# Minibinder variants against a TRM112-like protein

The surface covered by the binder was a mixed one: greasy side chains beside charged and polar ones, drawn from helices, loops and a strand. It belonged to the multifunctional methyltransferase subunit TRM112-like protein from Sternorrhyncha, possibly one domain of it. Proteins of the TRM112 family partner with and activate several methyltransferases.

Target sequence: MKLFTHNMLSSKSLEGVKVGYPLRIVAKDIQISQSEFNKEFVKNIIAKLNWKVFVNAAIQIGYGKDLSEELIKNYENDEEYLKKVHHLLMEVEIIDGELICPETHRVFPISDGVPNLL

Starting binder, 72 residues: QQPPTEELFEAFQSLLEQVKEFKEFLKEAFGDESQAKFFEELMRDFMAMVQKGYREYLRELRRRLRRRRRKR

This is the structural model for those sequences.
């Protein structure tokens, strides 16, 4: 599971969960893979993310040292910053772990990089 | 704990709705063909969740049907 995927997921399904966001992460196995960097792609993603949730997710999995809780000004022109975001967003993958509902504490397993939200 | 069959179906429907919302998010964010490769990569990750959810849904449904037949 990529951190981009985590930013988009909620447990606001069936059981009367009203918010169910963000899900907590327990990372048991992380793999780093290389993914092609595209400046415009990363800029567009940043504009749409819940930034605080993304940074907190990176912290939960032990990768939070590279980003501050606030998005820097003029990040669009800082290619080095955009490459750091790209790495955390696209190249860090949780292979085994858990997602946990913040309301019900229900546990959703992550196996082979794929969450099971059922 | 195993959810009731009705709740299992609703969980899968909720997963499909999240993927639909995600597709609309990406469609709005990525209108440029130069980014289509990355759009497809991210959509593939969400489709993997749907495929896994569907397999687990069917596996659990079959397990429950087999239990009902044994309890006759």
């Amino acid at each position: 599971m990529k951190l981009f995927t985590h930013n988009m997921l909620s447990s606001k399904s069936l059981e009367g969960v009203k918010v169910g966001y963000p899900l907590r992460i327990v990372a048991k196995d992380i793999q780093i893979s290389q993914s092609e960097f595209n400046k415009e792609f990363v800029k567009n993603i940043i504009a749409k993310l819940n930034w605080k949730v993304f940074v907190n997710a990176a912290i939960q999995i032990g990768y939070g040292k590279d980003l501050s809780e606030e998005l820097i000004k003029n990040y669009e022109n800082d290619e080095e910053y955009l490459k750091k975001v790209h790495h955390l967003l696209m190249e860090v993958e949780i292979i085994d772990g858990e997602l946990i509902c913040p309301e019900t504490h229900r546990v959703f397993p992550i196996s082979d990089g794929v969450p099971n939200l059922l | 704990q195993q959810p009731p069959t009705e709740e299992l179906f609703e969980a899968f429907q909720s997963l499909l709705e999240q993927v639909k919302e995600f597709k609309e998010f990406l469609k709005e964010a990525f209108g440029d063909e130069s980014q289509a490769k990355f759009f497809e990569e991210l959509m593939r990750d969400f489709m993997a969740m749907v495929q896994k959810g569907y397999r687990e849904y069917l596996r659990e449904l079959r397990r429950r049907l087999r239990r009902r037949r044994r309890k006759r």

On the target, Phe4, Thr5, Met8, Phe41, Asn44, Ile45 and Lys48 lay in helices, while Lys2 and the tail from Val114 to Leu118 lay in loops. The binder met them with two helices. In the first, Phe22 and Phe25 packed on the target's Phe4 and Met8, and Phe12 on its Leu118. In the second, Glu41 and Asp45 formed salt bridges with its Lys2. Structures and outcomes alike were computed, never measured in a laboratory. Each variant was compared with the incumbent, the best design up to that point.

## 1. V19A

The mutation sat in the binder's first helix, where Val19 had no steady contact with the target. Looked at V19A against the starting design. Predicted call: enhances binding. It became the incumbent. Ala19 touched nothing on the target either. Elsewhere, the binder's Phe46 now packed on the target's Leu9 instead of Met8, and Met49 lost Thr5. These small shifts don't explain the gain.

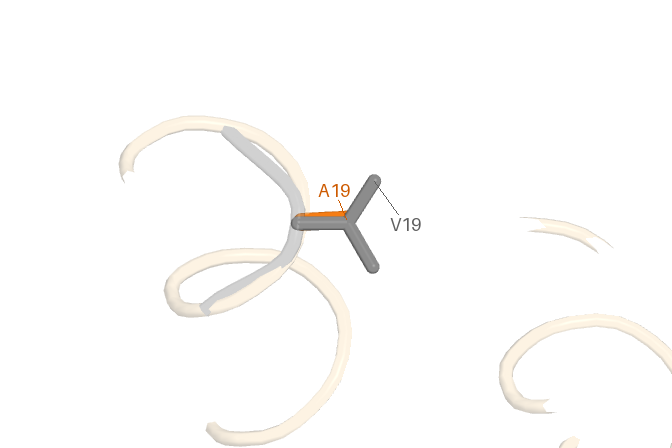
Close-up of V19A, with the old side chain gray and the new one orange; target residues are blue in this series, but none is close enough to be drawn here. Only one of the repeated predictions is pictured each time, with dashes for its possible hydrogen bonds; some don't hold up in repeat predictions, and the text doesn't count them.

## 2. L42N, F46W and M49I

All three mutations fell in the second helix. Leu42 had packed on the target's Phe4, Phe41 and Met90, Phe46 on Leu9, and Met49 on Leu9, Pro115 and Leu117. Together, the changes appeared to improve predicted binding to the target, and the variant became the incumbent. Asn42 kept Phe4 and Phe41, Ile49 kept only Pro115, and Trp46 reached Thr5, Met8 and Leu9. The larger aromatic surface of Trp46 may have helped, but the three mutations were not separated.

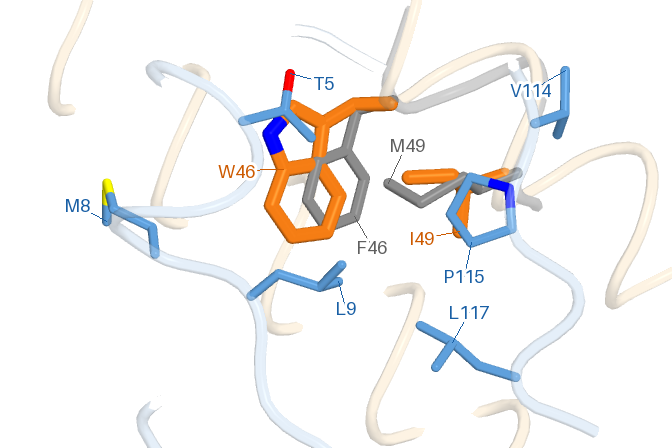
Close-up of M49I and F46W, with the target's Thr5, Met8, Leu9, Val114, Pro115 and Leu117.

## 3. E28D and Y57L

Glu28, in the first helix, had made a salt bridge with the target's Lys48. Tyr57, in the second, had only grazed Leu118. In the E28D and Y57L variant, recognition of the target was predicted to be better, and this pair was carried forward as the incumbent. Asp28 kept the salt bridge, as expected of a side chain with the same charge, and Leu57 still only grazed Leu118. The contacts therefore leave the improvement unexplained.

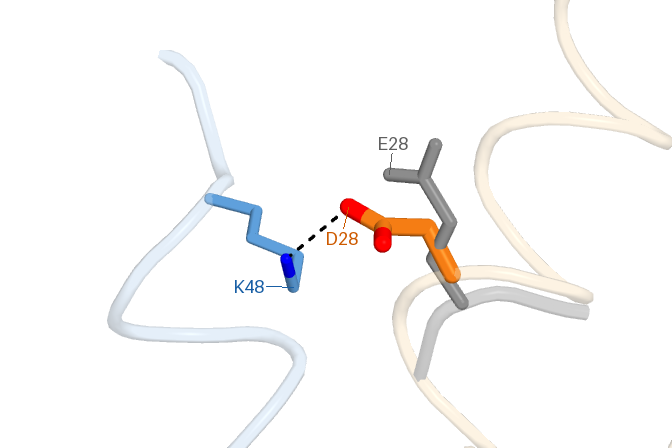
Close-up of E28D, with the target's Lys48.

## 4. E10A and A11V

These neighbors sat in the first helix. Glu10 had no steady contact with the target, and Ala11 made only a weak one with Leu118. The entry for E10A with A11V listed its predicted effect on binding as null, so the incumbent stayed. Val11 did pack on Leu118, but the binder's Leu15 lost its own contact with that residue. One greasy contact may simply have replaced another.

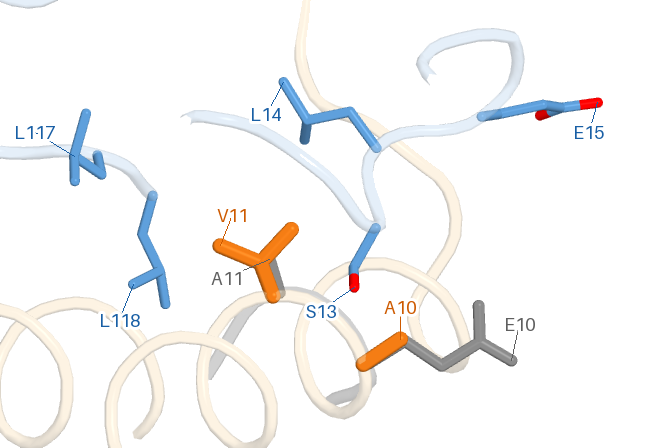
Close-up of A11V and E10A, with the target's Ser13, Leu14, Glu15, Leu117 and Leu118.

## 5. E21Y, F22L and Q35Y

Glu21 and Phe22 lay in the first helix, Gln35 in the loop between helices. Phe22 had packed on the target's Phe4 and Met8, while Glu21 touched Met8 lightly and Gln35 touched Asn38 lightly. Looked at the three mutations together. Predicted call: strongly reduces binding. The incumbent was kept. Leu22 held Phe4 but lost Met8, and Tyr35 packed on Asn38. Losing aromatic surface at position 22 may have contributed, though so small a change in contacts hardly accounts for so large a drop.

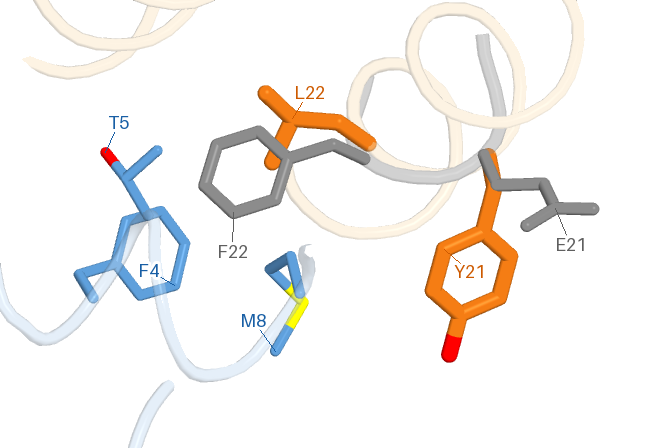
Close-up of F22L and E21Y, with the target's Phe4, Thr5 and Met8.

## 6. N42P

Asn42, in the second helix, had packed on the target's Phe4 and Phe41. The N42P mutation appeared to have no real effect on predicted binding, and the incumbent stayed in place. Pro42 kept Phe4 alone. Asp45 lost its hydrogen bonds to Lys2 and Thr5, while Glu41 gained a salt bridge with Lys2. That new charge pairing may have offset the losses.

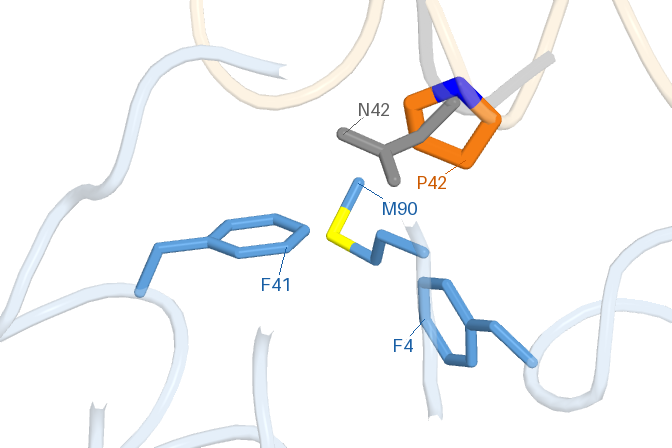
Close-up of N42P, with the target's Phe4, Phe41 and Met90.

## 7. F38S

Phe38, near the start of the second helix, had packed on the target's Glu36 and Asn38. In the F38S variant, recognition of the target was predicted to be intact, about level with the incumbent, which was retained. Ser38 made no steady contact at all. The aromatic ring had faced a charged and a polar residue, so its contacts there were probably worth little.

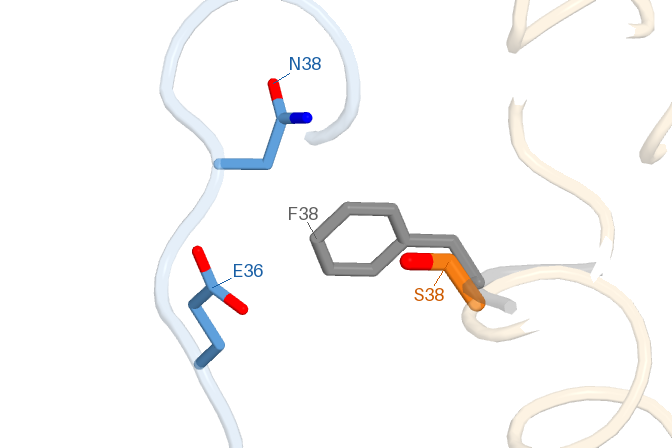
Close-up of F38S, with the target's Glu36 and Asn38.

## 8. E21P, D28W and L57V

Glu21 and Asp28 sat in the first helix, Leu57 in the second. Asp28 had made a salt bridge with the target's Lys48, while the other two only brushed Met8 and Leu118. The entry for this trio listed its predicted effect on binding as strongly unfavorable, and the incumbent remained. The binder could not be placed reliably on the target, so there are no new contacts to read. Replacing the negative charge opposite Lys48 with a neutral tryptophan may have contributed, but the mutations were not tested apart.

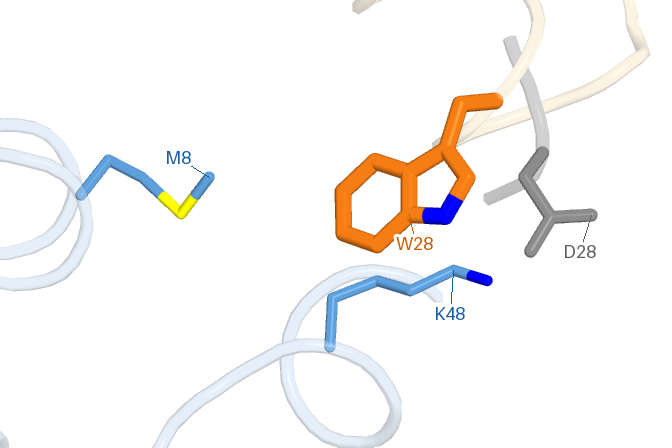
Close-up of D28W, with the target's Met8 and Lys48.

## 9. N42A and D45E

Both positions were in the second helix. Asn42 had packed on the target's Phe4 and Phe41. Asp45 had packed on Met1 and Thr5, and its side chain had hydrogen-bonded to Thr5 and to the backbone of Lys2. Looked at N42A with D45E. Predicted call: reduces binding. The incumbent stayed. Ala42 barely reached Phe4. Glu45 kept both hydrogen bonds but came close to the target's Glu93, and repulsion between those like charges is one possible cause.

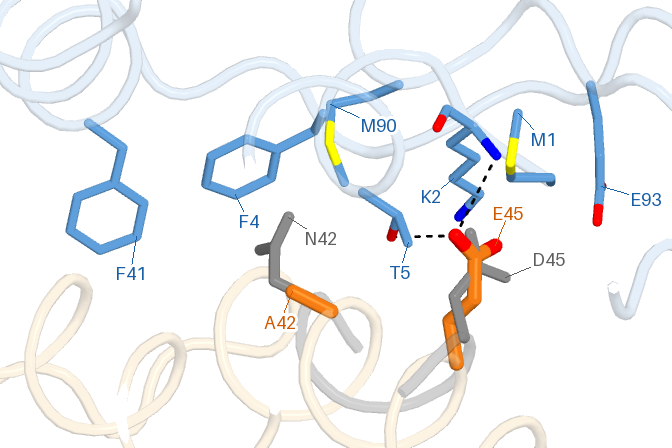
Close-up of D45E and N42A, with the target's Met1, Lys2, Phe4, Thr5, Phe41, Met90 and Glu93.

## 10. F12R and A29P

Both mutations were in the first helix. Phe12 had packed on the target's Leu118, and the backbone of Ala29 had hydrogen-bonded to Asn44. The pair appeared to impair predicted binding severely, and the incumbent was kept. No dependable placement on the target emerged, so the new contacts are unknown. Arg12 would have set a charge against greasy Leu118, a plausible part of the problem, but the share due to A29P can't be told.

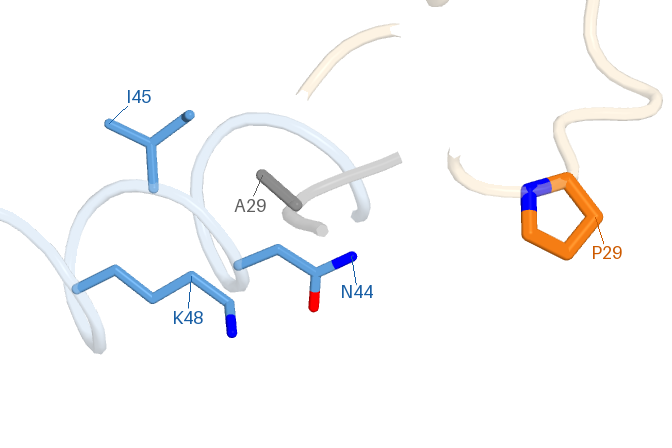
Close-up of A29P, with the variant laid onto the earlier design's pose and the target's Asn44, Ile45 and Lys48 shown.

## 11. F30M and F38M

Phe30, at the end of the first helix, had packed on the target's Phe41. Phe38, in the second, had packed on Glu36 and Asn38. In the F30M and F38M variant, recognition of the target was predicted to be better, and it became the incumbent. Met30 kept Phe41, and Met38 now packed on Phe41 too. Bringing a second greasy side chain to that aromatic residue may have helped, although the two mutations were only tried together.

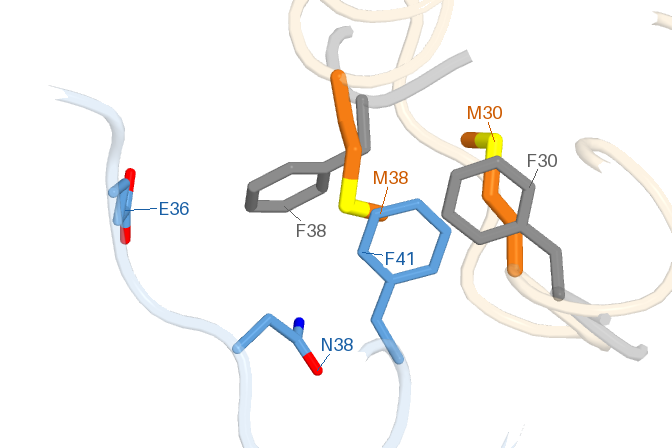
Close-up of F38M and F30M, with the target's Glu36, Asn38 and Phe41.

## 12. D45I

Asp45 still packed on the target's Met1 and Thr5, with side-chain hydrogen bonds to Thr5 and the backbone of Lys2. The entry for D45I listed its predicted effect on binding as unfavorable, and the incumbent stayed. Ile45 packed on Thr5 and Val114, but both hydrogen bonds were gone. A greasy side chain could not replace the polar, charged one beside Lys2, which probably explains the loss.

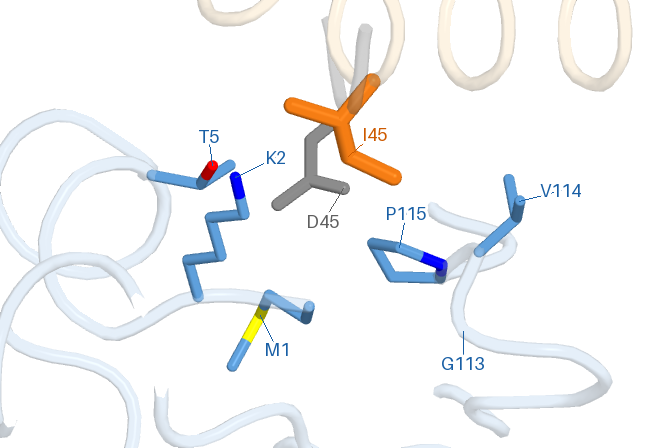
Close-up of D45I, with the target's Met1, Lys2, Thr5, Gly113, Val114 and Pro115.

## 13. T5V, Q13E and A48L

The binder's own Thr5 and Gln13, in the first helix, had no steady contact with the target. Ala48, in the second, had packed on the target's Val114. Looked at the three mutations together. Predicted call: does nothing clear to binding. The incumbent was retained. Val5 and Glu13 still touched nothing, and Leu48 packed on Val114 as alanine had. The larger side chain brought no new partner.

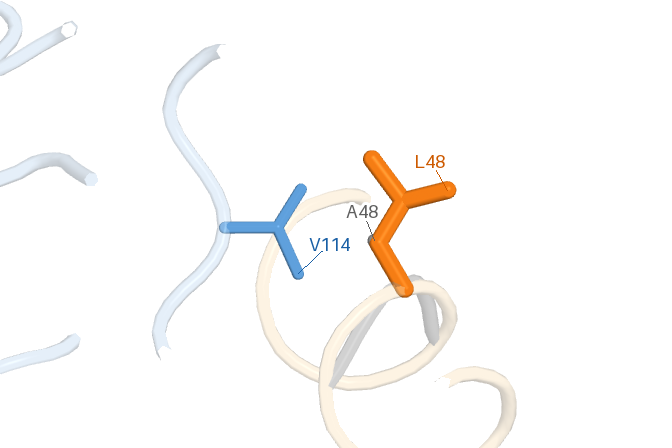
Close-up of A48L, with the target's Val114.

## 14. K23E and E41D

Lys23, in the first helix, had no steady contact with the target. Glu41, in the second, had hydrogen-bonded to Lys2 through its backbone. The pair appeared to have no real effect on predicted binding, and the incumbent stayed. Glu23 made no contact, and Asp41 kept the backbone bond. That fits a bond that did not depend on the side chain.

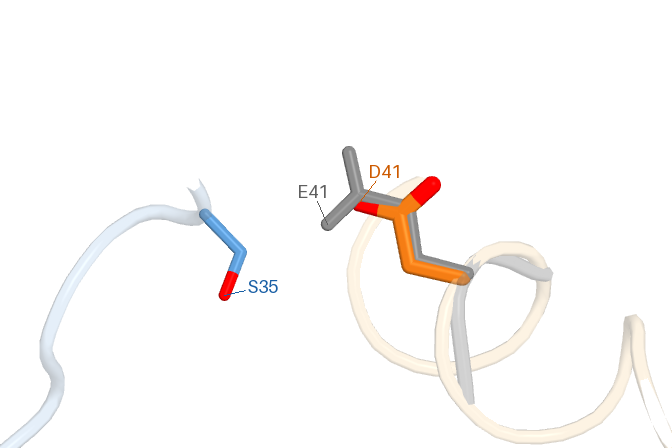
Close-up of E41D, with the target's Ser35.

## 15. D45F

Asp45 had the same contacts as before: packing on the target's Met1 and Thr5, and side-chain hydrogen bonds to Thr5 and the backbone of Lys2. In the D45F variant, recognition of the target was predicted to be much poorer, and the incumbent was kept. Phe45 packed on Lys2 but made neither hydrogen bond. As with isoleucine, a side chain without charge or hydrogen-bonding groups was probably a poor substitute here.

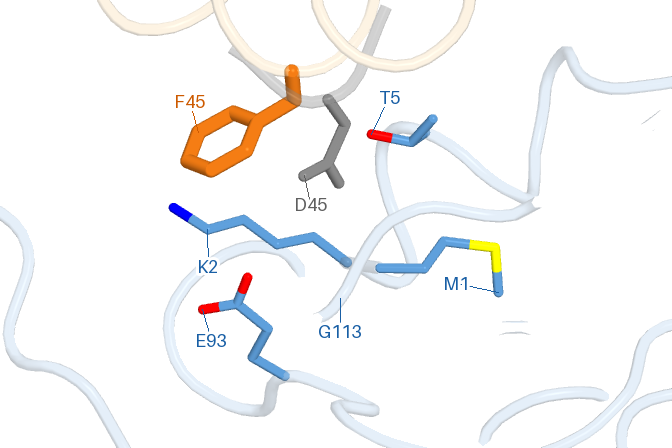
Close-up of D45F, with the target's Met1, Lys2, Thr5, Glu93 and Gly113.

## 16. E41D and E56N

Both residues were in the second helix. Glu41 had hydrogen-bonded to the target's Lys2 through its backbone, and Glu56 had packed on Asn116. The entry for the pair listed its predicted effect on binding as null, so the incumbent stood. Asp41 kept its bond, while Asn56 exchanged packing for a hydrogen bond to Asn116. One modest polar contact seems to have stood in for another.

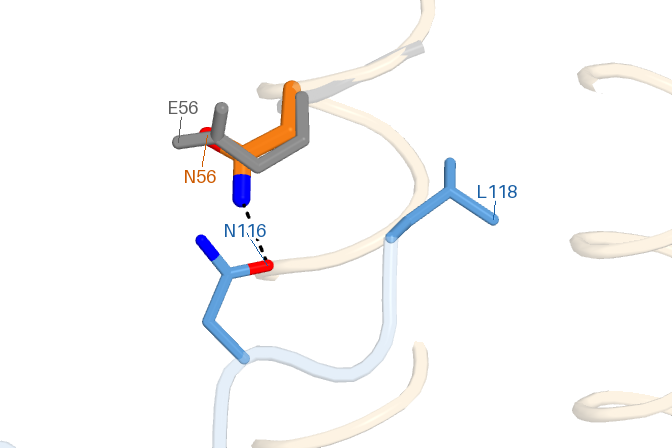
Close-up of E56N, with the target's Asn116 and Leu118.

## The best design

The best design was the variant from trial 11, which carried V19A, E28D, F30M, F38M, L42N, F46W, M49I and Y57L. It was predicted to bind far better than the starting design, with a confidently modelled interface.

Final sequence: QQPPTEELFEAFQSLLEQAKEFKEFLKDAMGDESQAKMFEENMRDWMAIVQKGYRELLRELRRRLRRRRRKR

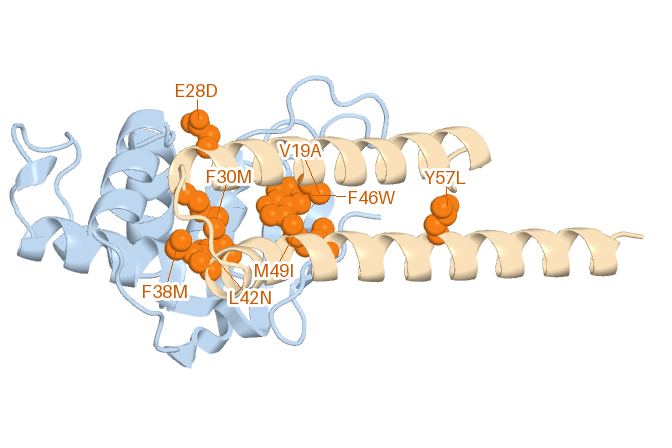
The whole final complex, with the target pale blue, the binder pale orange and the side chains that differ from the start as orange spheres.

## What this target wants from a binder

The clearest lesson concerns binder position 45, beside the target's Lys2 and Thr5. The predictions favor aspartate: isoleucine and phenylalanine each lost ground on their own. Glutamate also fell short, but only alongside N42A. The aspartate's hydrogen bonds were not indispensable, since N42P lost them at no predicted cost.

Facing the target's Phe4, Met8 and Phe41, the predictions favor greasy side chains. Phe22 and Phe25 served there in the first helix, with methionine at 30 and 38 and tryptophan at 46. F22L, F30M, F38M and F46W were tested only in combinations, so their separate worth is uncertain. Phe38 itself was dispensable, as F38S showed. Position 42 tolerated proline.

Opposite Lys48, an acidic residue at position 28 is favored. Both glutamate and aspartate made the salt bridge, and tryptophan appeared only in a failing trio. Near Leu118, a greasy residue at position 12 looks preferable to arginine, though that change came with A29P.

The predictions advise against a greasy side chain at 45 and, more tentatively, against bringing extra negative charge near Glu93 or losing the acid at 28. Positions 41, 48 and 56 accepted the modest changes tried, always in combination. V19A helped without touching the target, a reminder that contacts alone do not account for every predicted gain.